Biochemist: The target is a HIT domain-containing protein from a Pelagibacteraceae bacterium.

Target sequence: MKSPFYEKEKIAENEHAFAVYDKYPVTEGHTLVVPKKEITDLFELEAEEYHACFDLVKQVRKILIDVYQPQGFNVGINNSPVAGQTVPHAHIHIIPRYEGDVKNPRGGIRNIIPEKGDY

Starting minibinder: NNELEKKVRRARNVKEVKDALREVKRMRKPAAKQFEDLIQGSTSSSPSTRAEKQELIKKGKFLREMTKRLKAKLKKYKGHHHDDDDDDDVDD

Folding the sequences together gives this model.
């Protein structure tokens, strides 16, 4: 069965990638950048496809800044089930961050392991 | 746009700057909602949808520029005094 990302409306796209809102946003404007090739492991993309994904990440960031005026971003990839990948179609999370959205933002992505975010 | 820009230009103290920041914030949320609704309710390839998307991004960019100017003014006016409450959550 093909990936559910193809049927979503696109915020932006380029030759090899497209961007859609996350169905379950962590913050306002939470966006996914998805390669048009349906591949599970992002790092198995051809170089041109890989670069197109990250070019689109830059483009989406600019759109999100203009529309939502976030103060920062977390960008991340859940690559493989052990890292939390549930849809077997590679995607890059772009999560806008707003002052006060958490009490203490220290640790950032370290918080994916709960006891490791406090350093 | 002209009325907000005049208000931004004419703001001359912390209170007026904070008032203008509140107005910019009040305008931003509906504009972001319009953008989200456009994406959720349309096909992404039509020329009219693409043009409307660009206009909403442009509106967002304008509001961001007004915020930037107001924050610079706030920093300028607060830099001369330390008696003001500076933790007003008016987004950048």
């Amino acid at each position: 069965m093909k990936s559910p990302f193809y049927e979503k409306e696109k915020i932006a796209e380029n030759e090899h990638a497209f961007a859609v809102y996350d169905k379950y946003p962590v913050t306002e404007g939470h966006t996914l950048v998805v390669p048009k090739k349906e591949i599970t492991d992002l790092f198995e993309l051809e170089a041109e496809e890989y670069h197109a994904c990250f070019d689109l990440v830059k483009q989406v960031r600019k759109i999100l800044i203009d529309v939502y005026q976030p103060q920062g971003f977390n960008v991340g990839i859940n690559n493989s089930p052990v890292a939390g990948q549930t849809v077997p179609h590679a995607h890059i999370h772009i999560i806008p961050r707003y002052e006060g959205d958490v009490k203490n933002p220290r640790g950032g992505i370290r918080n994916i392991i709960p006891e490791k975010g406090d350093y | 746009n002209n009325e907000l820009e005049k208000k931004v230009r004419r703001a001359r103290n912390v209170k007026e700057v904070k008032d203008a920041l509140r107005e910019v914030k009040r305008m931003r949320k509906p504009a972001a909602k319009q953008f989200e609704d456009l994406i959720q309710g349309s096909t992404s390839s039509s020329p009219s949808t693409r043009a409307e998307k660009q206009e909403l991004i442009k509106k967002g960019k304008f509001l961001r520029e007004m915020t930037k100017r107001l924050k610079a003014k706030l920093k300028k006016y607060k830099g001369h005094h330390h008696d003001d409450d500076d933790d007003d959550d008016v987004d950048d």

Structural biologist: All the structures and outcomes here are computed predictions, with no binding measurements behind them.

Biochemist: If I introduce K29M/F35D/G60A/D89E into the binder, does predicted binding go down?

Structural biologist: Yes, it drops sharply, and the mutant cannot be reliably placed on the target. In the starting design, F35 on the binder's second helix rests against target I11 and V67. K29 and G60 only graze the target, and D89 makes no lasting contact. Putting a charged aspartate on that hydrophobic patch is the likeliest cause, though the substitutions are not separated.

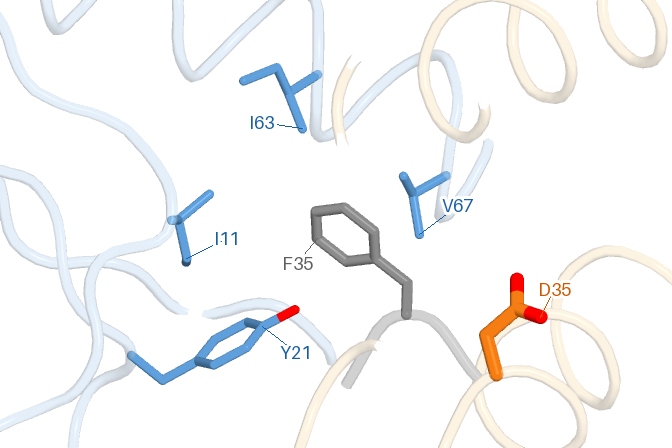
F35D overlaid on the earlier pose near target I11, Y21, I63 and V67, with the old side chain gray, the new one orange and target residues blue. In every panel, a dashed line is a polar contact in that particular model; only those that persist from model to model count as bonds in the text.

Biochemist: Which direction does predicted binding move with A32M/I57M/R64K/D89Y?

Structural biologist: Steeply downward, with no dependable binding mode. Binder A32 sits against target Y68, and binder I57, on the third helix, against target I63. Binder R64 lies along target I65 and Q69 and forms a salt bridge with target D66. The long methionines may fit poorly, and lysine keeps arginine's charge but lacks its broad, flat end.

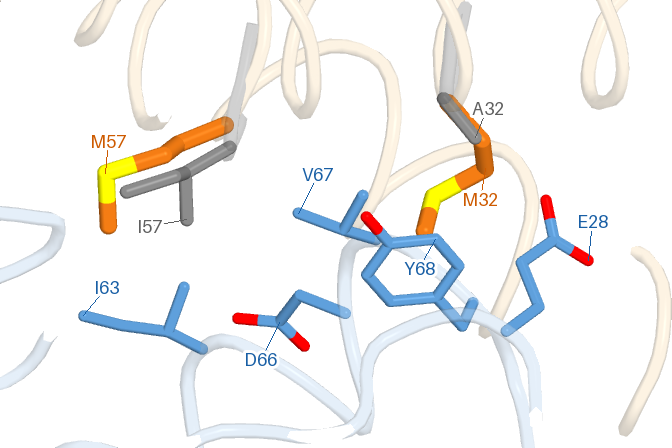
A32M and I57M overlaid on the earlier pose near target I63, V67 and Y68.

Biochemist: Is F35K/T43H/T67Q/D92Y likely to be harmful to binding?

Structural biologist: Yes, likely very harmful, and no convincing complex emerges. Binder T43 and T67 just brush target E9 and Q69, respectively, and binder D92 has no steady partner. That points toward position 35 again, where either sign of charge would be costly to bury against target I11 and V67.

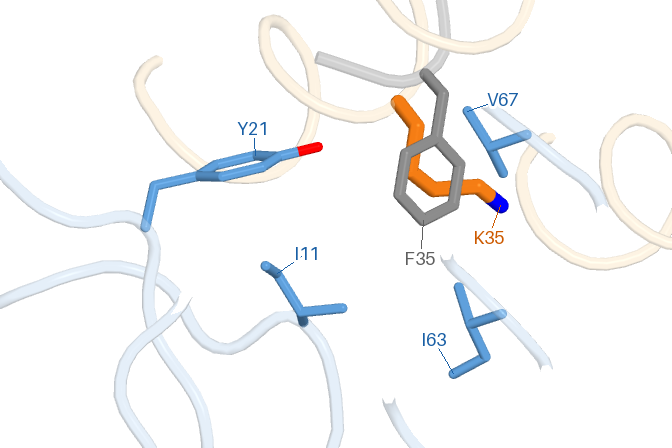
F35K overlaid on the earlier pose beside target I11, Y21, I63 and V67.

Biochemist: Sort E36L/I39P/Q40H/L63K into one of three bins: stronger binder, weaker binder, or no change.

Structural biologist: Predicted much weaker, with its position on the target unresolved. Binder E36 lies against target Y21 and Y68 and hydrogen-bonds to the latter, which leucine cannot do. Binder I39 covers target E9, I11 and Y21, and proline there could distort the second helix. Binder Q40 and L63 make only glancing contacts, so they are lesser suspects.

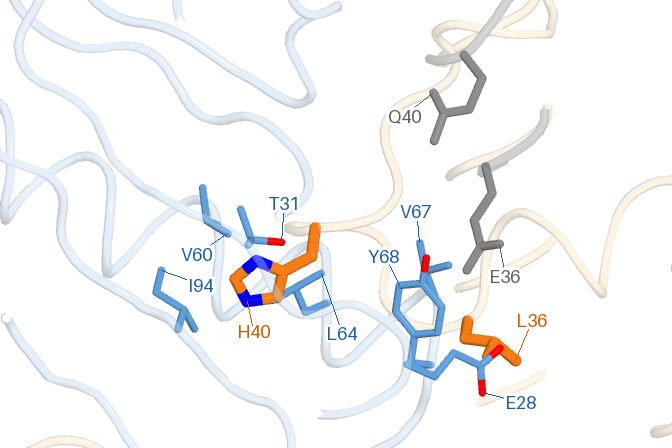
E36L and Q40H overlaid on the earlier pose, with target residues including E28, V67 and Y68.

Biochemist: If I introduce E52R alone, does binding go down?

Structural biologist: No, it is predicted to go up, and this becomes the best design so far. Neither glutamate nor arginine at this third-helix position holds a contact with the target, so direct contacts don't explain the gain. The charge reversal might suit the acidic groups along this face of the target, or help the binder's own fold.

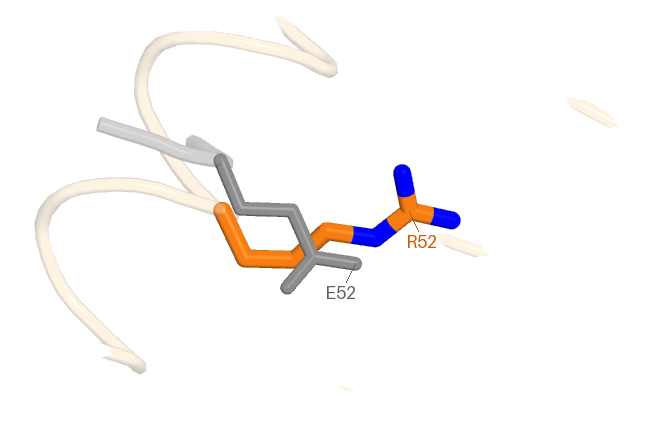
E52R, with no target residue close enough to be drawn.

Biochemist: With E52R carried forward, which direction does binding move with T49V?

Structural biologist: Nowhere; the prediction stays about flat, so T49 stays. Threonine and valine are similar in shape, and each only skims target E9 from the start of the third helix. The hydroxyl appears to contribute little.

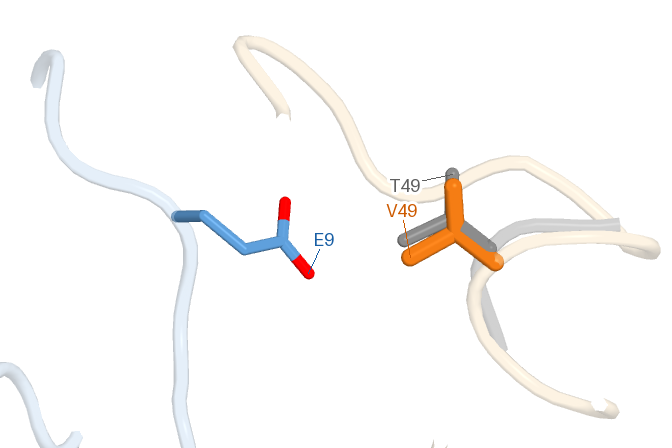
T49V beside target E9.

Biochemist: Is E36I/I39K/K53I/L63S likely to be harmful to binding?

Structural biologist: Yes, likely severely so, and the mutant finds no clear placement. In the best design so far, binder K53 forms a salt bridge with target E9 and a hydrogen bond to the backbone of target K10. Isoleucine can make neither. The mutant also replaces binder E36, next to target Y21, and puts a charge where binder I39 meets target I11 and Y21. Any of these could be responsible.

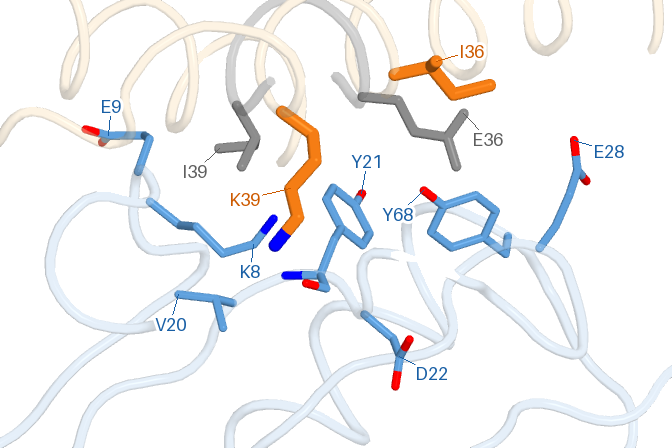
E36I and I39K overlaid on the earlier pose near target E9, Y21, E28 and Y68.

Biochemist: Which bin for A32V/Q40N/S44E/K61S: stronger, weaker or unchanged?

Structural biologist: Stronger, by prediction, and all four carry forward. Where binder A32 reached only target Y68, valine also meets target V67, plausibly filling a small hydrophobic gap. Binder N40 touches target Y21 more lightly than glutamine did, E44 still just grazes target E9, and S61 keeps the contact with target D66. The gain comes despite binder K29 losing a salt bridge with target E28 and binder F35 losing contact with target I11. Valine is an appealing explanation, but the credit belongs to the set.

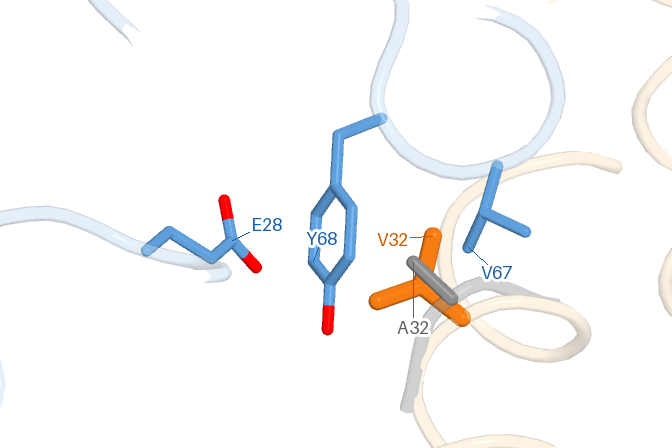
A32V with target E28, V67 and Y68.

Biochemist: If I add K53N/I57V/S61T/R64E to that, does predicted binding go down?

Structural biologist: Yes, it plunges, leaving no trustworthy complex. Two salt bridges are at stake: binder K53 with target E9, and binder R64 with target D66. Asparagine removes the first charge, and glutamate reverses the second, probably repelling D66. The changes at binder 57 and 61, beside target I63 and D66, are chemically milder.

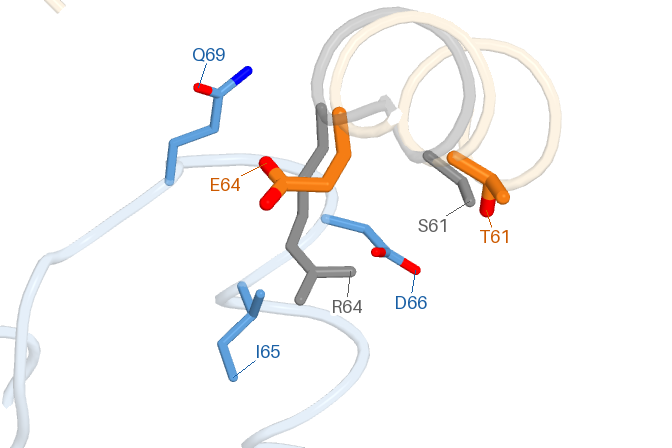
R64E and S61T overlaid on the earlier pose near target I65, D66 and Q69.

Biochemist: Which direction does the prediction move with F35L?

Structural biologist: Far downward, and the binding mode becomes uncertain. In the best design so far, binder F35 contacts target Y21 and V67. This single substitution shows that hydrophobicity alone is not enough in the model. The site seems to need the reach and flat face of the phenyl ring.

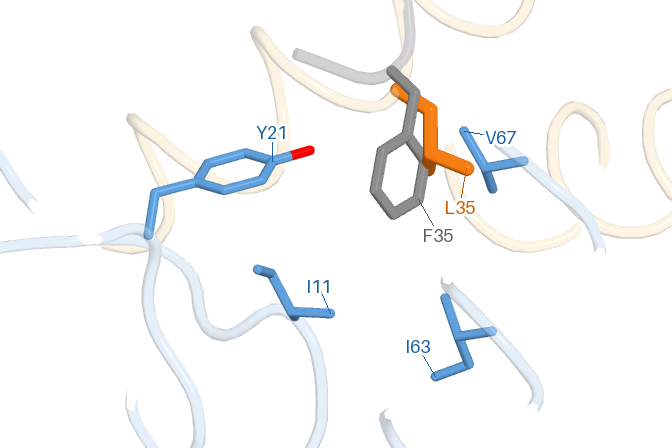
F35L overlaid on the earlier pose among target I11, Y21, I63 and V67.

Biochemist: Is F35Y/T49S/I57V/L63I likely to be harmful to binding?

Structural biologist: Yes, likely harmful, though the complex still forms in the model. Binder Y35 keeps target V67 but loses Y21, perhaps because its hydroxyl displaces the ring. Binder V57 shifts from target I63 to D66, S49 leaves target E9, and binder V32 loses target V67. New contacts, including binder I63 against target Q69 and a salt bridge from binder R28 to target E28, do not compensate.

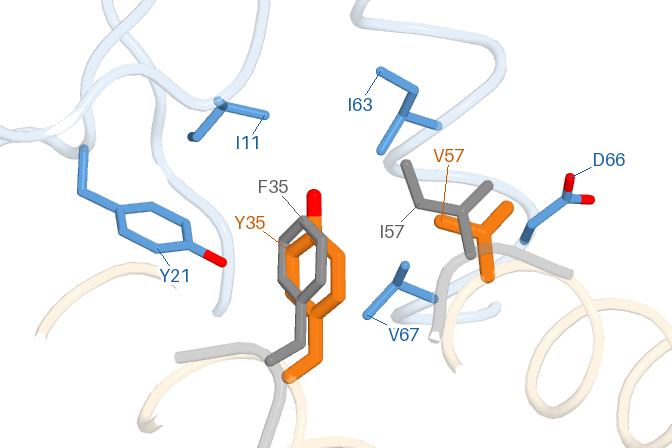
F35Y and I57V with target Y21, I63, D66 and V67.

Biochemist: Sort V24T/A31L/I57L/G60A: stronger, weaker or no change?

Structural biologist: A stronger binder in the prediction, and all four are kept. Binder G60 scarcely reached target D66, whereas alanine's methyl group settles against D66 and V67. Alanine also favors a helix more than glycine does. Binder L57 touches target I63 more lightly than isoleucine did, while T24 and L31 have no steady target contacts. Binder T49 and T67 move in against target E9 and Q69, respectively. Binder S61 leaves target D66, and R64 stays against it without the salt bridge. G60A may be helping, but it is never tested alone and also appears in the much weaker first mutant.

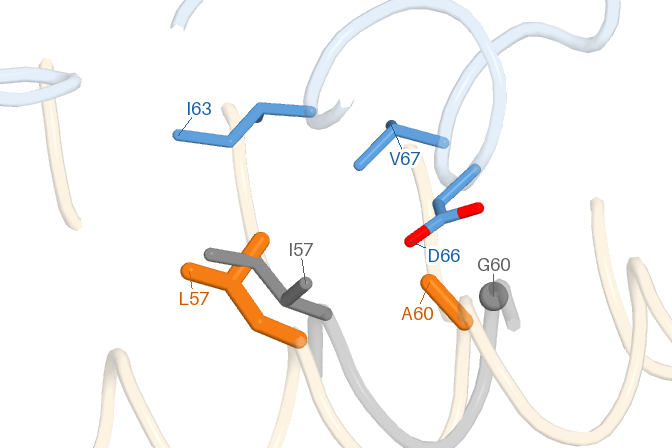
I57L and G60A with target I63, D66 and V67.

Biochemist: If I then introduce R28Y/T43Y/R50W/A60F, does binding go down?

Structural biologist: Yes, the predicted drop is large. Binder Y28 keeps arginine's contact with target Q69 and adds a hydrogen bond, and F60 still meets target D66 and V67. But Y43 and W50 lose faint contacts with target E7 and E9, while binder F35 leaves target Y21, T49 leaves E9 and R64 leaves Q69. The bulky rings may push the helices out of position, even though binder R64 regains its salt bridge.

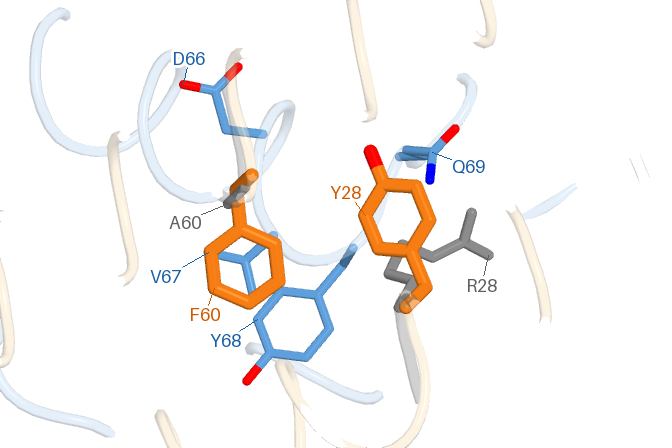
R28Y and A60F with target D66, V67, Y68 and Q69.

Biochemist: Which way does predicted binding move with E36L by itself?

Structural biologist: Sharply downward, with no reliable docking. Binder E36 sits close to the like-charged target E28, so removing its charge might look attractive. But it also lies against target Y21 and Y68 and hydrogen-bonds to Y68. That polar fit apparently outweighs any repulsion, which could also help explain the earlier mutants with leucine or isoleucine here.

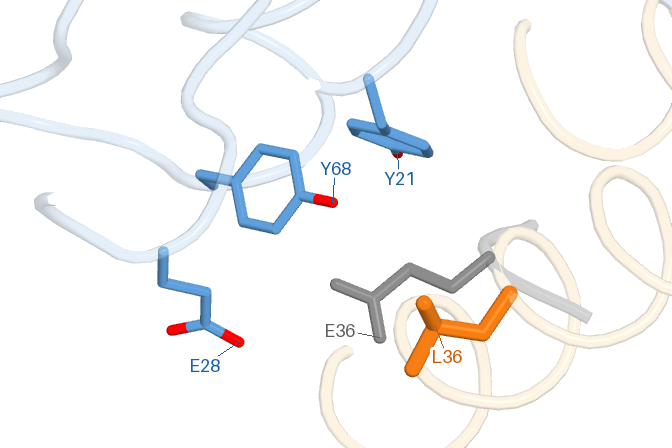
E36L overlaid on the earlier pose beside target Y21, E28 and Y68.

Biochemist: Is L38F/R50I/L63M/R64H likely to be harmful to binding?

Structural biologist: Yes, likely harmful. Binder H64 keeps arginine's contacts with target I65, D66 and Q69 and adds a hydrogen bond to D66, while M63 still skims Q69. However, binder F38 and I50 lose light contacts with target E9, and binder E36 slips off target Y21. Removing two arginines may also reduce attraction to this acidic surface, though no single cause is isolated.

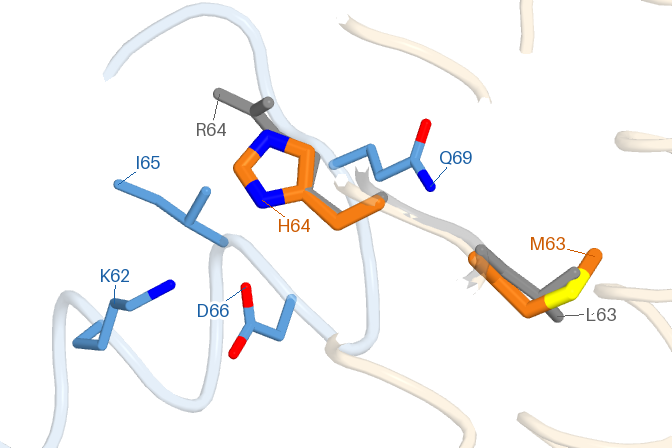
R64H and L63M with target K62, I65, D66 and Q69.

Biochemist: Which bin does N40P/L57Q/L63V/D92N fall into?

Structural biologist: Predicted much weaker, without a credible placement. All four original residues touch the target only lightly: N40 at target K8 and Y21, L57 at target I63 and V67, L63 at target Q69, and D92 at target Y98. Those contacts hardly explain the loss. Proline may disrupt the helix beside binder I39, and glutamine brings a polar group to a hydrophobic patch.

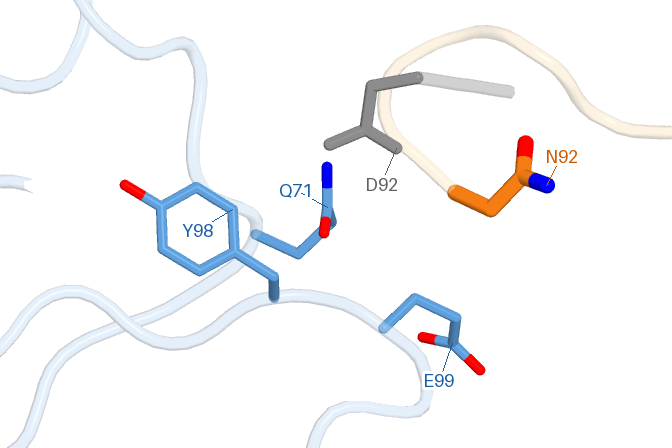
D92N overlaid on the earlier pose near target Q71, Y98 and E99.

Biochemist: If I introduce K53R, does predicted binding go down?

Structural biologist: Yes, it drops. Arginine preserves both the salt bridge with target E9 and the hydrogen bond to the target K10 backbone. However, binder S45 loses its hydrogen bond to E9, and binder T49 loses its contact there too. The larger head group seems to disturb the arrangement around that glutamate.

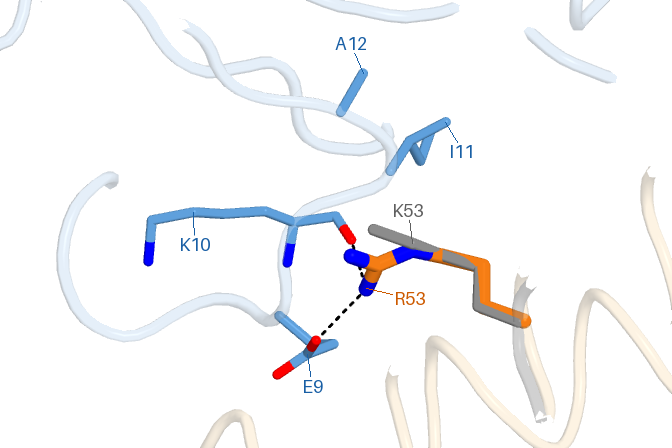
K53R with target E9, K10, I11 and A12.

Biochemist: Which design comes out best overall?

Structural biologist: The one combining E52R, A32V/Q40N/S44E/K61S and V24T/A31L/I57L/G60A. It is predicted to bind far better than the start, with a confidently modelled interface.

Final sequence: NNELEKKVRRARNVKEVKDALRETKRMRKPLVKQFEDLINGSTESSPSTRARKQELLKKASFLREMTKRLKAKLKKYKGHHHDDDDDDDVDD

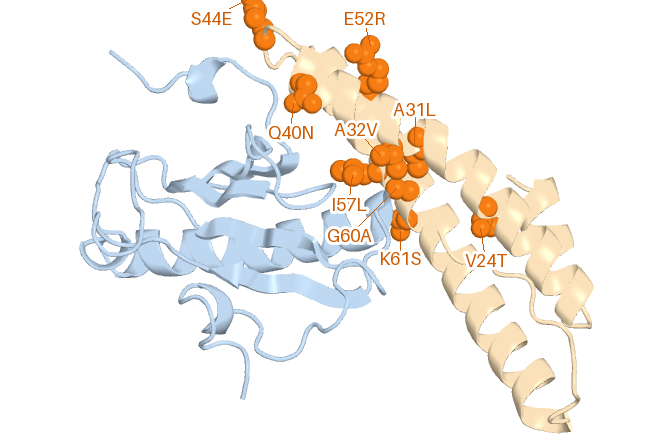
The final complex, with the target pale blue, the binder pale orange and side chains that differ from the start as orange spheres.

Biochemist: So what does this target want from a binder?

Structural biologist: On the binder's second helix, the predictions favor phenylalanine at 35, against target Y21 and V67, and glutamate at 36, hydrogen-bonded to target Y68. Single substitutions support both. Compact hydrophobic residues flank them: V32 at target V67 and Y68, and I39 at target I11 and Y21.

On the third helix, they favor lysine at 53, pairing with target E9 while binder S45 and T49 support it, and arginine over glutamate at 52. With less certainty, they favor a small alanine at 60 against target D66 and V67, and arginine at 64 along target I65, D66 and Q69. Binder R28 and T67 complete the contact with target Q69.

The predictions argue against charge or a smaller side chain at 35, a hydrophobic replacement at 36, and arginine at 53. Judging from combined mutants, they also disfavor an acid at 64, proline in the second helix, and several bulky rings around the rim.